# Minibinder interface with a HEAT repeat protein

The target is a HEAT repeat domain-containing protein from Gammaproteobacteria.

Target sequence: MDGGTPLRGFNQILDRSSAKALLDIATDSGGDDDIRIEAVKILGLYHGEYDDAFIKEALVQIINHDAIEDDSLIVNCINTLALLTVNEKEIAFALSIIQGDAYILFKHAAFSLICQNKQHPAALEALEVLLKDSDFGRHAKRELT

Starting binder sequence: MSKESKKERRKRKTKIIKRMFEELKTADNVEERLEKFAKELKELGFSTDEIAAVLKVMARDAQ

A model of the two together, with the target as the first chain:
Amino acid sequence: MDGGTPLRGFNQILDRSSAKALLDIATDSGGDDDIRIEAVKILGLYHGEYDDAFIKEALVQIINHDAIEDDSLIVNCINTLALLTVNEKEIAFALSIIQGDAYILFKHAAFSLICQNKQHPAALEALEVLLKDSDFGRHAKRELT
Amino acid sequence: MSKESKKERRKRKTKIIKRMFEELKTADNVEERLEKFAKELKELGFSTDEIAAVLKVMARDAQ
Repeated sequence: MDGGTPLRGFNQILDRSSAKALLDIATDSGGDDDIRIEAVKILGLYHGEYDDAFIKEALVQIINHDAIEDDSLIVNCINTLALLTVNEKEIAFALSIIQGDAYILFKHAAFSLICQNKQHPAALEALEVLLKDSDFGRHAKRELT
Repeated sequence: MSKESKKERRKRKTKIIKRMFEELKTADNVEERLEKFAKELKELGFSTDEIAAVLKVMARDAQ
């Protein structure tokens, strides 16, 4: 049963082993940040229909290493996290970024994650909390109305 | 390499970006003001990717 699929061409959906290879690139702190960023983007645009917990966990680790990681890489990790399977945990994580002292561009990426996932009740609850936020209150009101 | 160095830089950049958001609220010509901001951000050492991200968010906010 070797493949059974065409031997040529790139699929627009990644299998698990390809996702793991891209994640190895993204998590290599010694790698070129531009190459790492590209791997992170691909993981969000083409990930397959499998349990993506290992991807989400790795992205969160990069974001939490903000003392050493590149700003653009962190933004792209948050953006990609928004495109994966977002549950209550990811929404709480995004809210914690906004409510902390993070770089404002990280906060905007985290806010976008919440807005992209309004089908989840936790995202609506997070937007309610943000109504009083000086930077995001007006935007949260717009998203809730 | 100092952890505070990245944190201090981000705090400084955050203050600059927030000031620009406030100025945008009263701009007569949003497009012209965003072009001015782009030049200022470049002179202040923001990366091309950072400038693009800032301008994208500001353009959405001005709608």

All structures and binding outcomes here are computed predictions, not measurements.

## Helix 1 beside target Tyr103

The K13G substitution is predicted to enhance affinity for the target. Binder Lys13 rests against target Tyr103, which the glycine only grazes. Elsewhere, binder Lys18 gains contact with target Ile104, and binder Phe21 with target His108 and His139, although some hydrogen bonds are lost. Removing the long side chain may let the binder settle differently. This variant becomes the current lead.

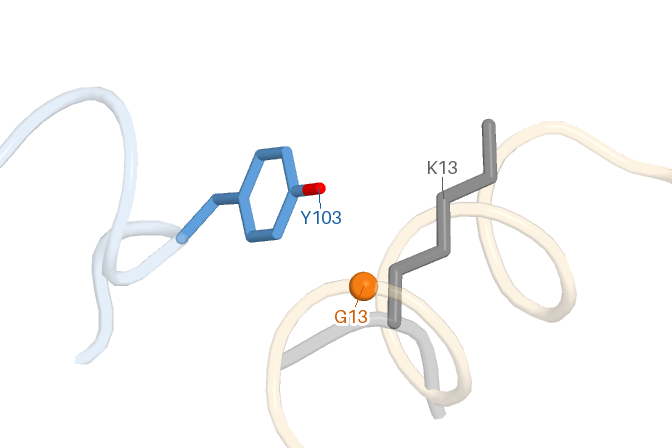
K13G beside target Tyr103, with the old side chain gray, the new one orange and target residues blue. Only one of the repeated predictions is pictured each time, with dashes for its possible hydrogen bonds; some don't hold up in repeat predictions, and the text doesn't count them.

## Helix 3 and the target's histidines and arginines

The complex bearing E32A/V57I/D61E is predicted to be far looser than with the current lead. Binder position 32 has no stable target contact in either form. Binder Ile57 keeps target His108 but loses Phe111 and His139, while binder Glu61 retains the salt bridge to target Arg138 and drops the one to Arg142. No single substitution can be blamed.

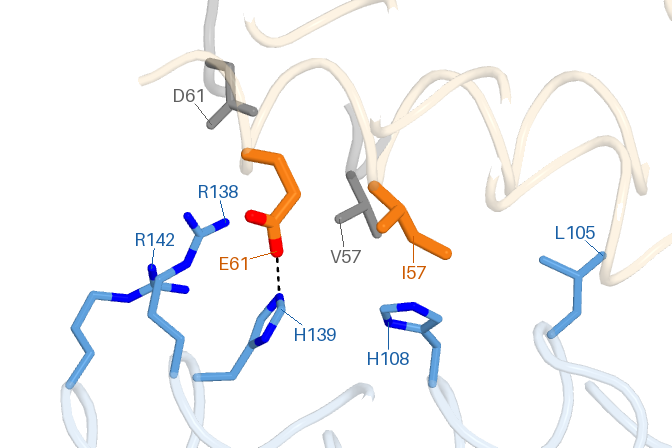
D61E and V57I near target His108, Arg138, His139 and Arg142, with the old binder laid onto the new pose.

D49G/R60K/D61S, compared with the current lead, is predicted to reduce affinity sharply. Salt bridges disappear between binder Asp49 and target Lys41, binder Arg60 and target Glu143, and binder Asp61 and target Arg138 and Arg142. New backbone hydrogen bonds to target Arg142 apparently cannot replace this charge pairing.

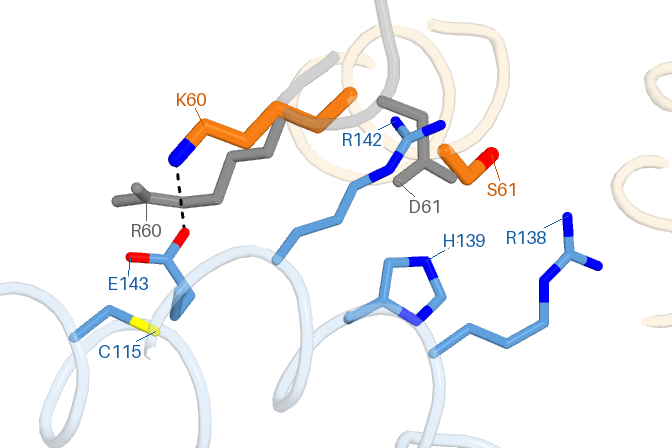
R60K and D61S near target Arg138, His139, Arg142 and Glu143.

Following V54F, modelled binding is greatly reduced. Binder Val54 only brushes target Leu105 and His108. Phenylalanine presses against both, while binder Lys18 loses target Ile104. The ring may be too bulky here, adding local contact at the expense of the overall fit.

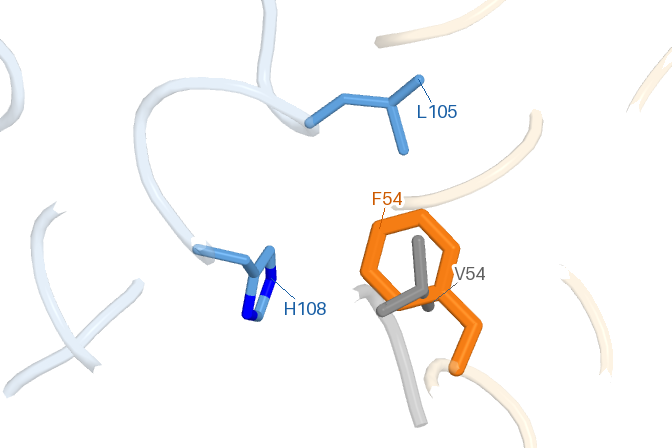
V54F beside target Leu105 and His108.

The model suggests that F37N/R60W/D61A leaves affinity far lower than before. Binder Trp60 lies against target Phe111, Ser112 and Cys115, but the salt bridges from binder positions 60 and 61 are gone. Binder position 37 has no lasting target contact, though a polar replacement there could disturb the binder's own packing.

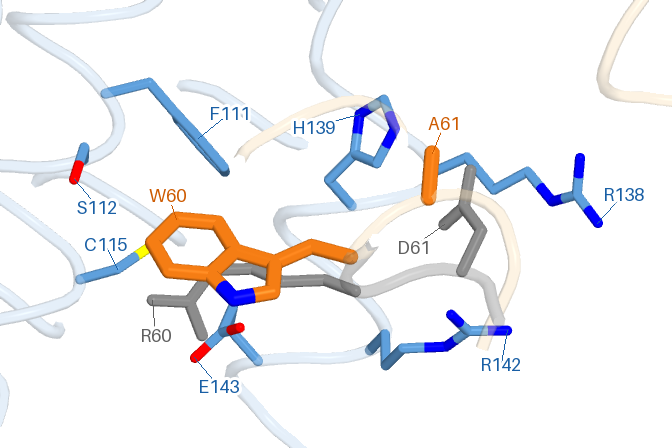
R60W and D61A among target Phe111, Ser112, Cys115, His139 and Arg142.

## Along helix 1 and its neighbours

The K25L variant is scored against the current lead, and its predicted binding is about equivalent. Binder Lys25 makes only glancing contact with target Arg138. Leucine packs against that arginine and removes a like charge, with no evident benefit, so it is not kept.

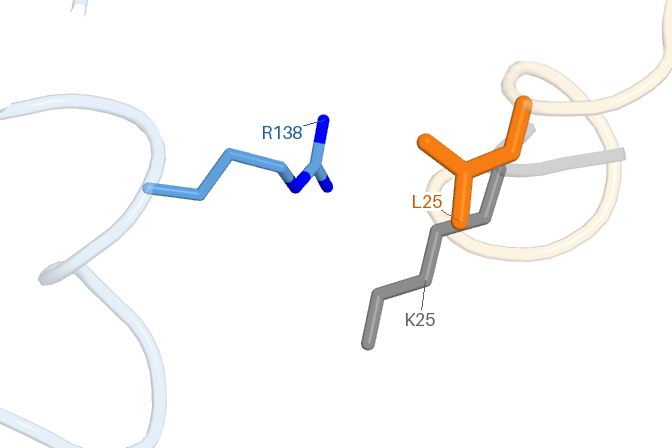
K25L beside target Arg138.

The K18E/F21A/V57I substitutions enhance predicted affinity. Binder position 18 gives up target Ile104 and a salt bridge to Asp135, and binder position 21 gives up target His108 and His139. Binder Ile57 keeps target His108 and trades Phe111 and His139 for Leu105. Meanwhile, binder Arg10 gains a salt bridge to target Asp66, binder Ile17 reaches target Leu105, and binder Arg60 hydrogen-bonds to target His108. Better overall seating may outweigh the losses. All three substitutions join K13G in the current lead.

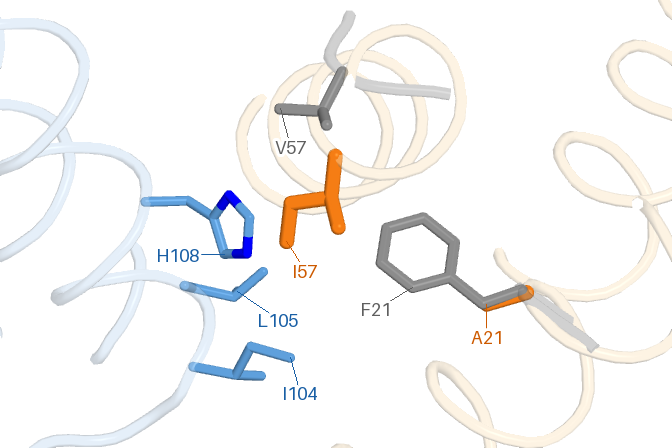
V57I and F21A near target Ile104, Leu105 and His108, with the old binder laid onto the new pose.

The complex bearing K3G is expected to be about as tight as with the current lead. Neither residue at this binder loop position engages the target steadily, which probably explains the indifference. The lead keeps Lys3.

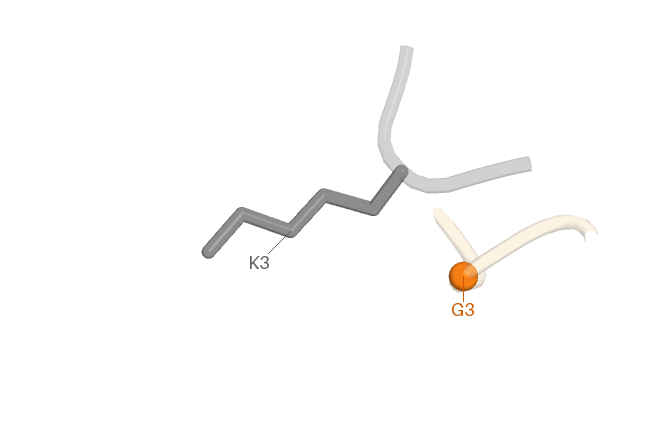
K3G, with no target residue close enough to draw.

## The regions around target Asp71 and His139

R9H, compared with the current lead, is predicted to reduce affinity. Binder Arg9 forms a salt bridge with target Asp71, which the shorter, mostly neutral histidine scarcely reaches. A new hydrogen bond from binder Lys6 to the backbone of target Glu69 does not appear to compensate.

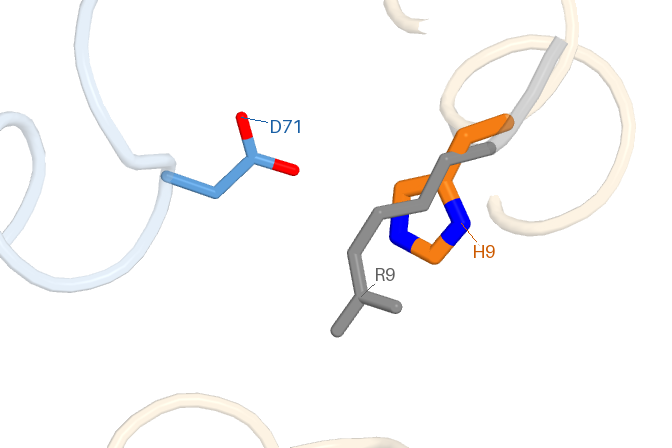
R9H beside target Asp71.

Following R9H/T14N/R60M, computed binding is greatly reduced. Binder position 9 again loses its salt bridge. Binder Arg60 hydrogen-bonds to target His108 and Ser112 and lies against Phe111 and His139, whereas methionine merely skims target Arg142 and Glu143. Binder Asn14 gains a hydrogen bond to the backbone of target Ile104. The drop exceeds that of R9H alone, plausibly through the loss of Arg60, though this step does not isolate it.

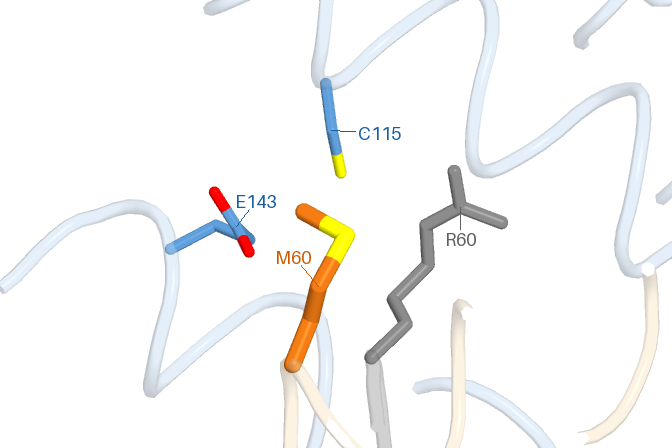
R60M near target Cys115 and Glu143, with the old binder laid onto the new pose.

The model suggests that R9Y/R10G/A53I leaves affinity far lower than before. The variant cannot be placed reliably, so its contacts are unknown. In the lead, binder Arg9 pairs with target Asp71, and binder Arg10 bridges target Asp66 and Asp71 while resting on Tyr103 and Phe106. Losing both arginines is a likely cause, although added bulk at binder position 53, near target Val75 and Leu105, may contribute.

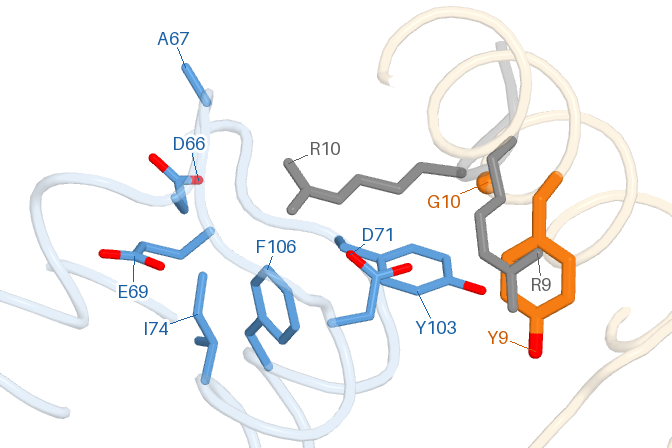
R10G and R9Y laid onto the earlier pose, near target Asp66, Asp71, Tyr103 and Phe106.

Scored against the current lead, the E50L/R60H/D61S variant is predicted to bind far worse. Binder Leu50 removes a negative charge beside target Asp71 and adds packing, but forfeits a hydrogen bond to target Ser72. Binder His60 and Ser61 hold no stable contacts, suggesting that this end of helix 3 loses its grip around target His108, Arg138 and His139.

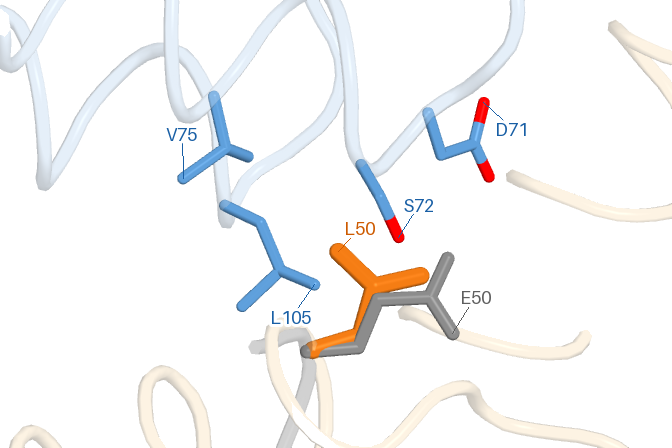
E50L among target Asp71, Ser72, Val75 and Leu105.

The F46L/E50Q/D61K substitutions sharply reduce predicted affinity. No dependable bound arrangement emerges. In the lead, binder Phe46 lightly touches target Tyr103, binder Glu50 hydrogen-bonds to target Ser72, and binder Asp61 pairs with target Arg138. Lysine would probably repel that arginine, but the three effects cannot be separated.

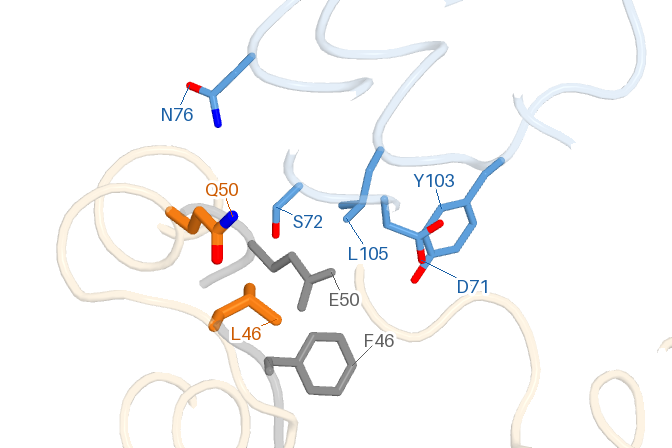
E50Q and F46L laid onto the earlier pose, near target Asp71, Ser72, Tyr103 and Leu105.

## Target Tyr103 to Phe106 and the flanking charges

The complex bearing T14G is predicted to be little different in strength from the current lead's. Binder Thr14 only grazes target Tyr103 and Ile104, and glycine still grazes Tyr103, so there seems little to lose. The substitution is not kept.

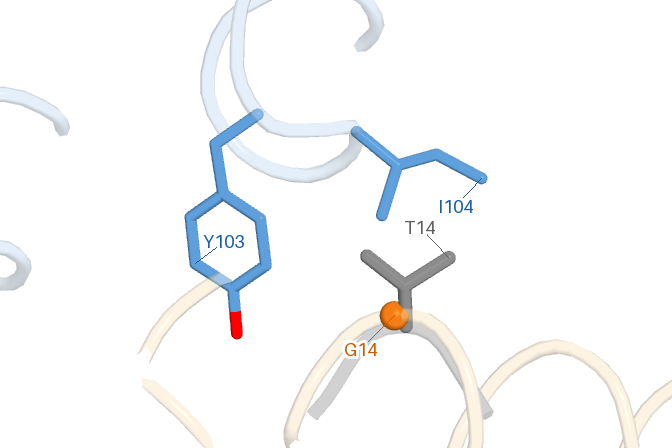
T14G beside target Tyr103 and Ile104.

K6M/R10H/T14S, compared with the current lead, is predicted to reduce affinity greatly. Binder His10 still meets target Tyr103 and Phe106 and hydrogen-bonds to Asp71, but lacks arginine's salt bridges and its bonds to the target backbone. Binder Met6 has less contact with target Ala67, and binder Ser14 remains marginal. Packing at position 10 may be insufficient without the charge.

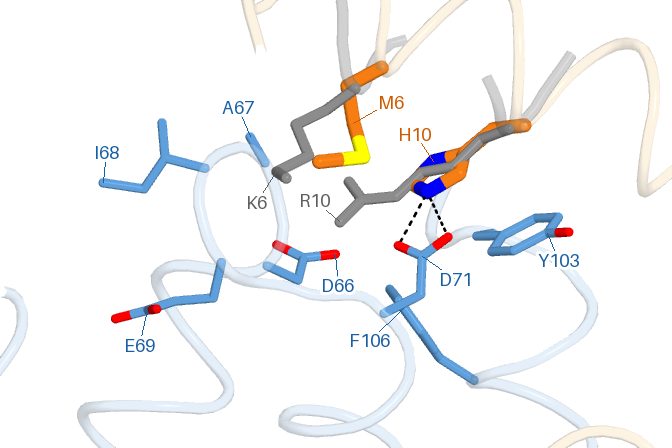
R10H and K6M near target Asp66, Ala67, Asp71, Tyr103 and Phe106.

Following I17V/V54A/D61E, predicted binding is enhanced. Binder Val17 withdraws from target Leu105 and only brushes Ile104, binder Ala54 stays in faint contact with target Leu105, and binder Glu61 keeps aspartate's bonds to target Arg138 and His139. The gains lie elsewhere: binder Lys6 hydrogen-bonds to the backbone of target Glu69, and binder Arg10 and Thr14 settle against target Asp66 and Ile104, respectively. Smaller side chains may allow a closer fit, though none is tested alone. This variant becomes the current lead.

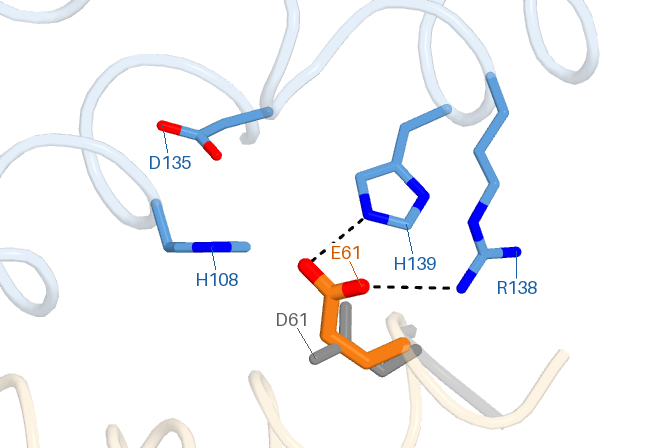
D61E among target His108, Asp135, Arg138 and His139.

The model suggests that R10K/T14G/Q63F leaves affinity far lower than before. The variant has no reliable placement. In the lead, binder Arg10 engages target Asp66 and Asp71, binder Thr14 rests on target Ile104, and binder Gln63 hydrogen-bonds to target Arg142. Lysine keeps the charge but lacks arginine's broad hydrogen-bonding group, and a phenylalanine side chain cannot replace glutamine's bond. Either could matter, as could T14G, which is neutral only as tested in the previous lead.

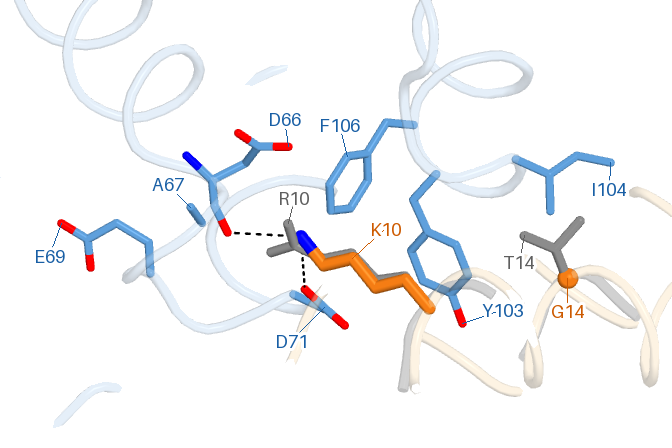
R10K and T14G near target Asp66, Asp71, Tyr103, Ile104 and Phe106.

## The whole interface

The best design carries K13G/I17V/K18E/F21A/V54A/V57I/D61E. Its interface is confidently modelled, and it is predicted to bind far better than the starting binder.

Final binder sequence: MSKESKKERRKRGTKIVERMAEELKTADNVEERLEKFAKELKELGFSTDEIAAALKIMAREAQ

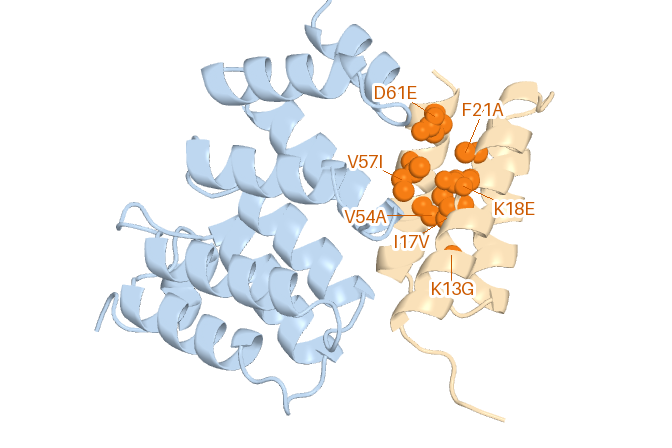
The final complex, with the target pale blue, the binder pale orange and side chains that differ from the start as orange spheres.

The predictions favor complementary charges at both ends of the interface. On helix 1, they favor binder Arg9 against target Asp71 and binder Arg10 against target Asp66 and Asp71. On helix 3, they favor binder Arg60 against target His108, Phe111 and Ser112, and aspartate or glutamate at binder position 61 facing target Arg138 and His139. Binder Asp49, Glu50 and Gln63 add polar contacts with target Lys41, Ser72 and Arg142, respectively. Of these positions, only 9 is tested alone.

Between the ends, the predictions favor modest bulk on the binder: glycine at 13, small side chains at 17, 21 and 54, and an aliphatic residue at 57 against target Leu105 and His108. Context matters, since V57I and D61E each appear in both better and worse combinations. The changes to avoid, by these predictions, are a large aromatic ring at binder position 54, replacement of the interface arginines, and removal or reversal of the negative charge at 61.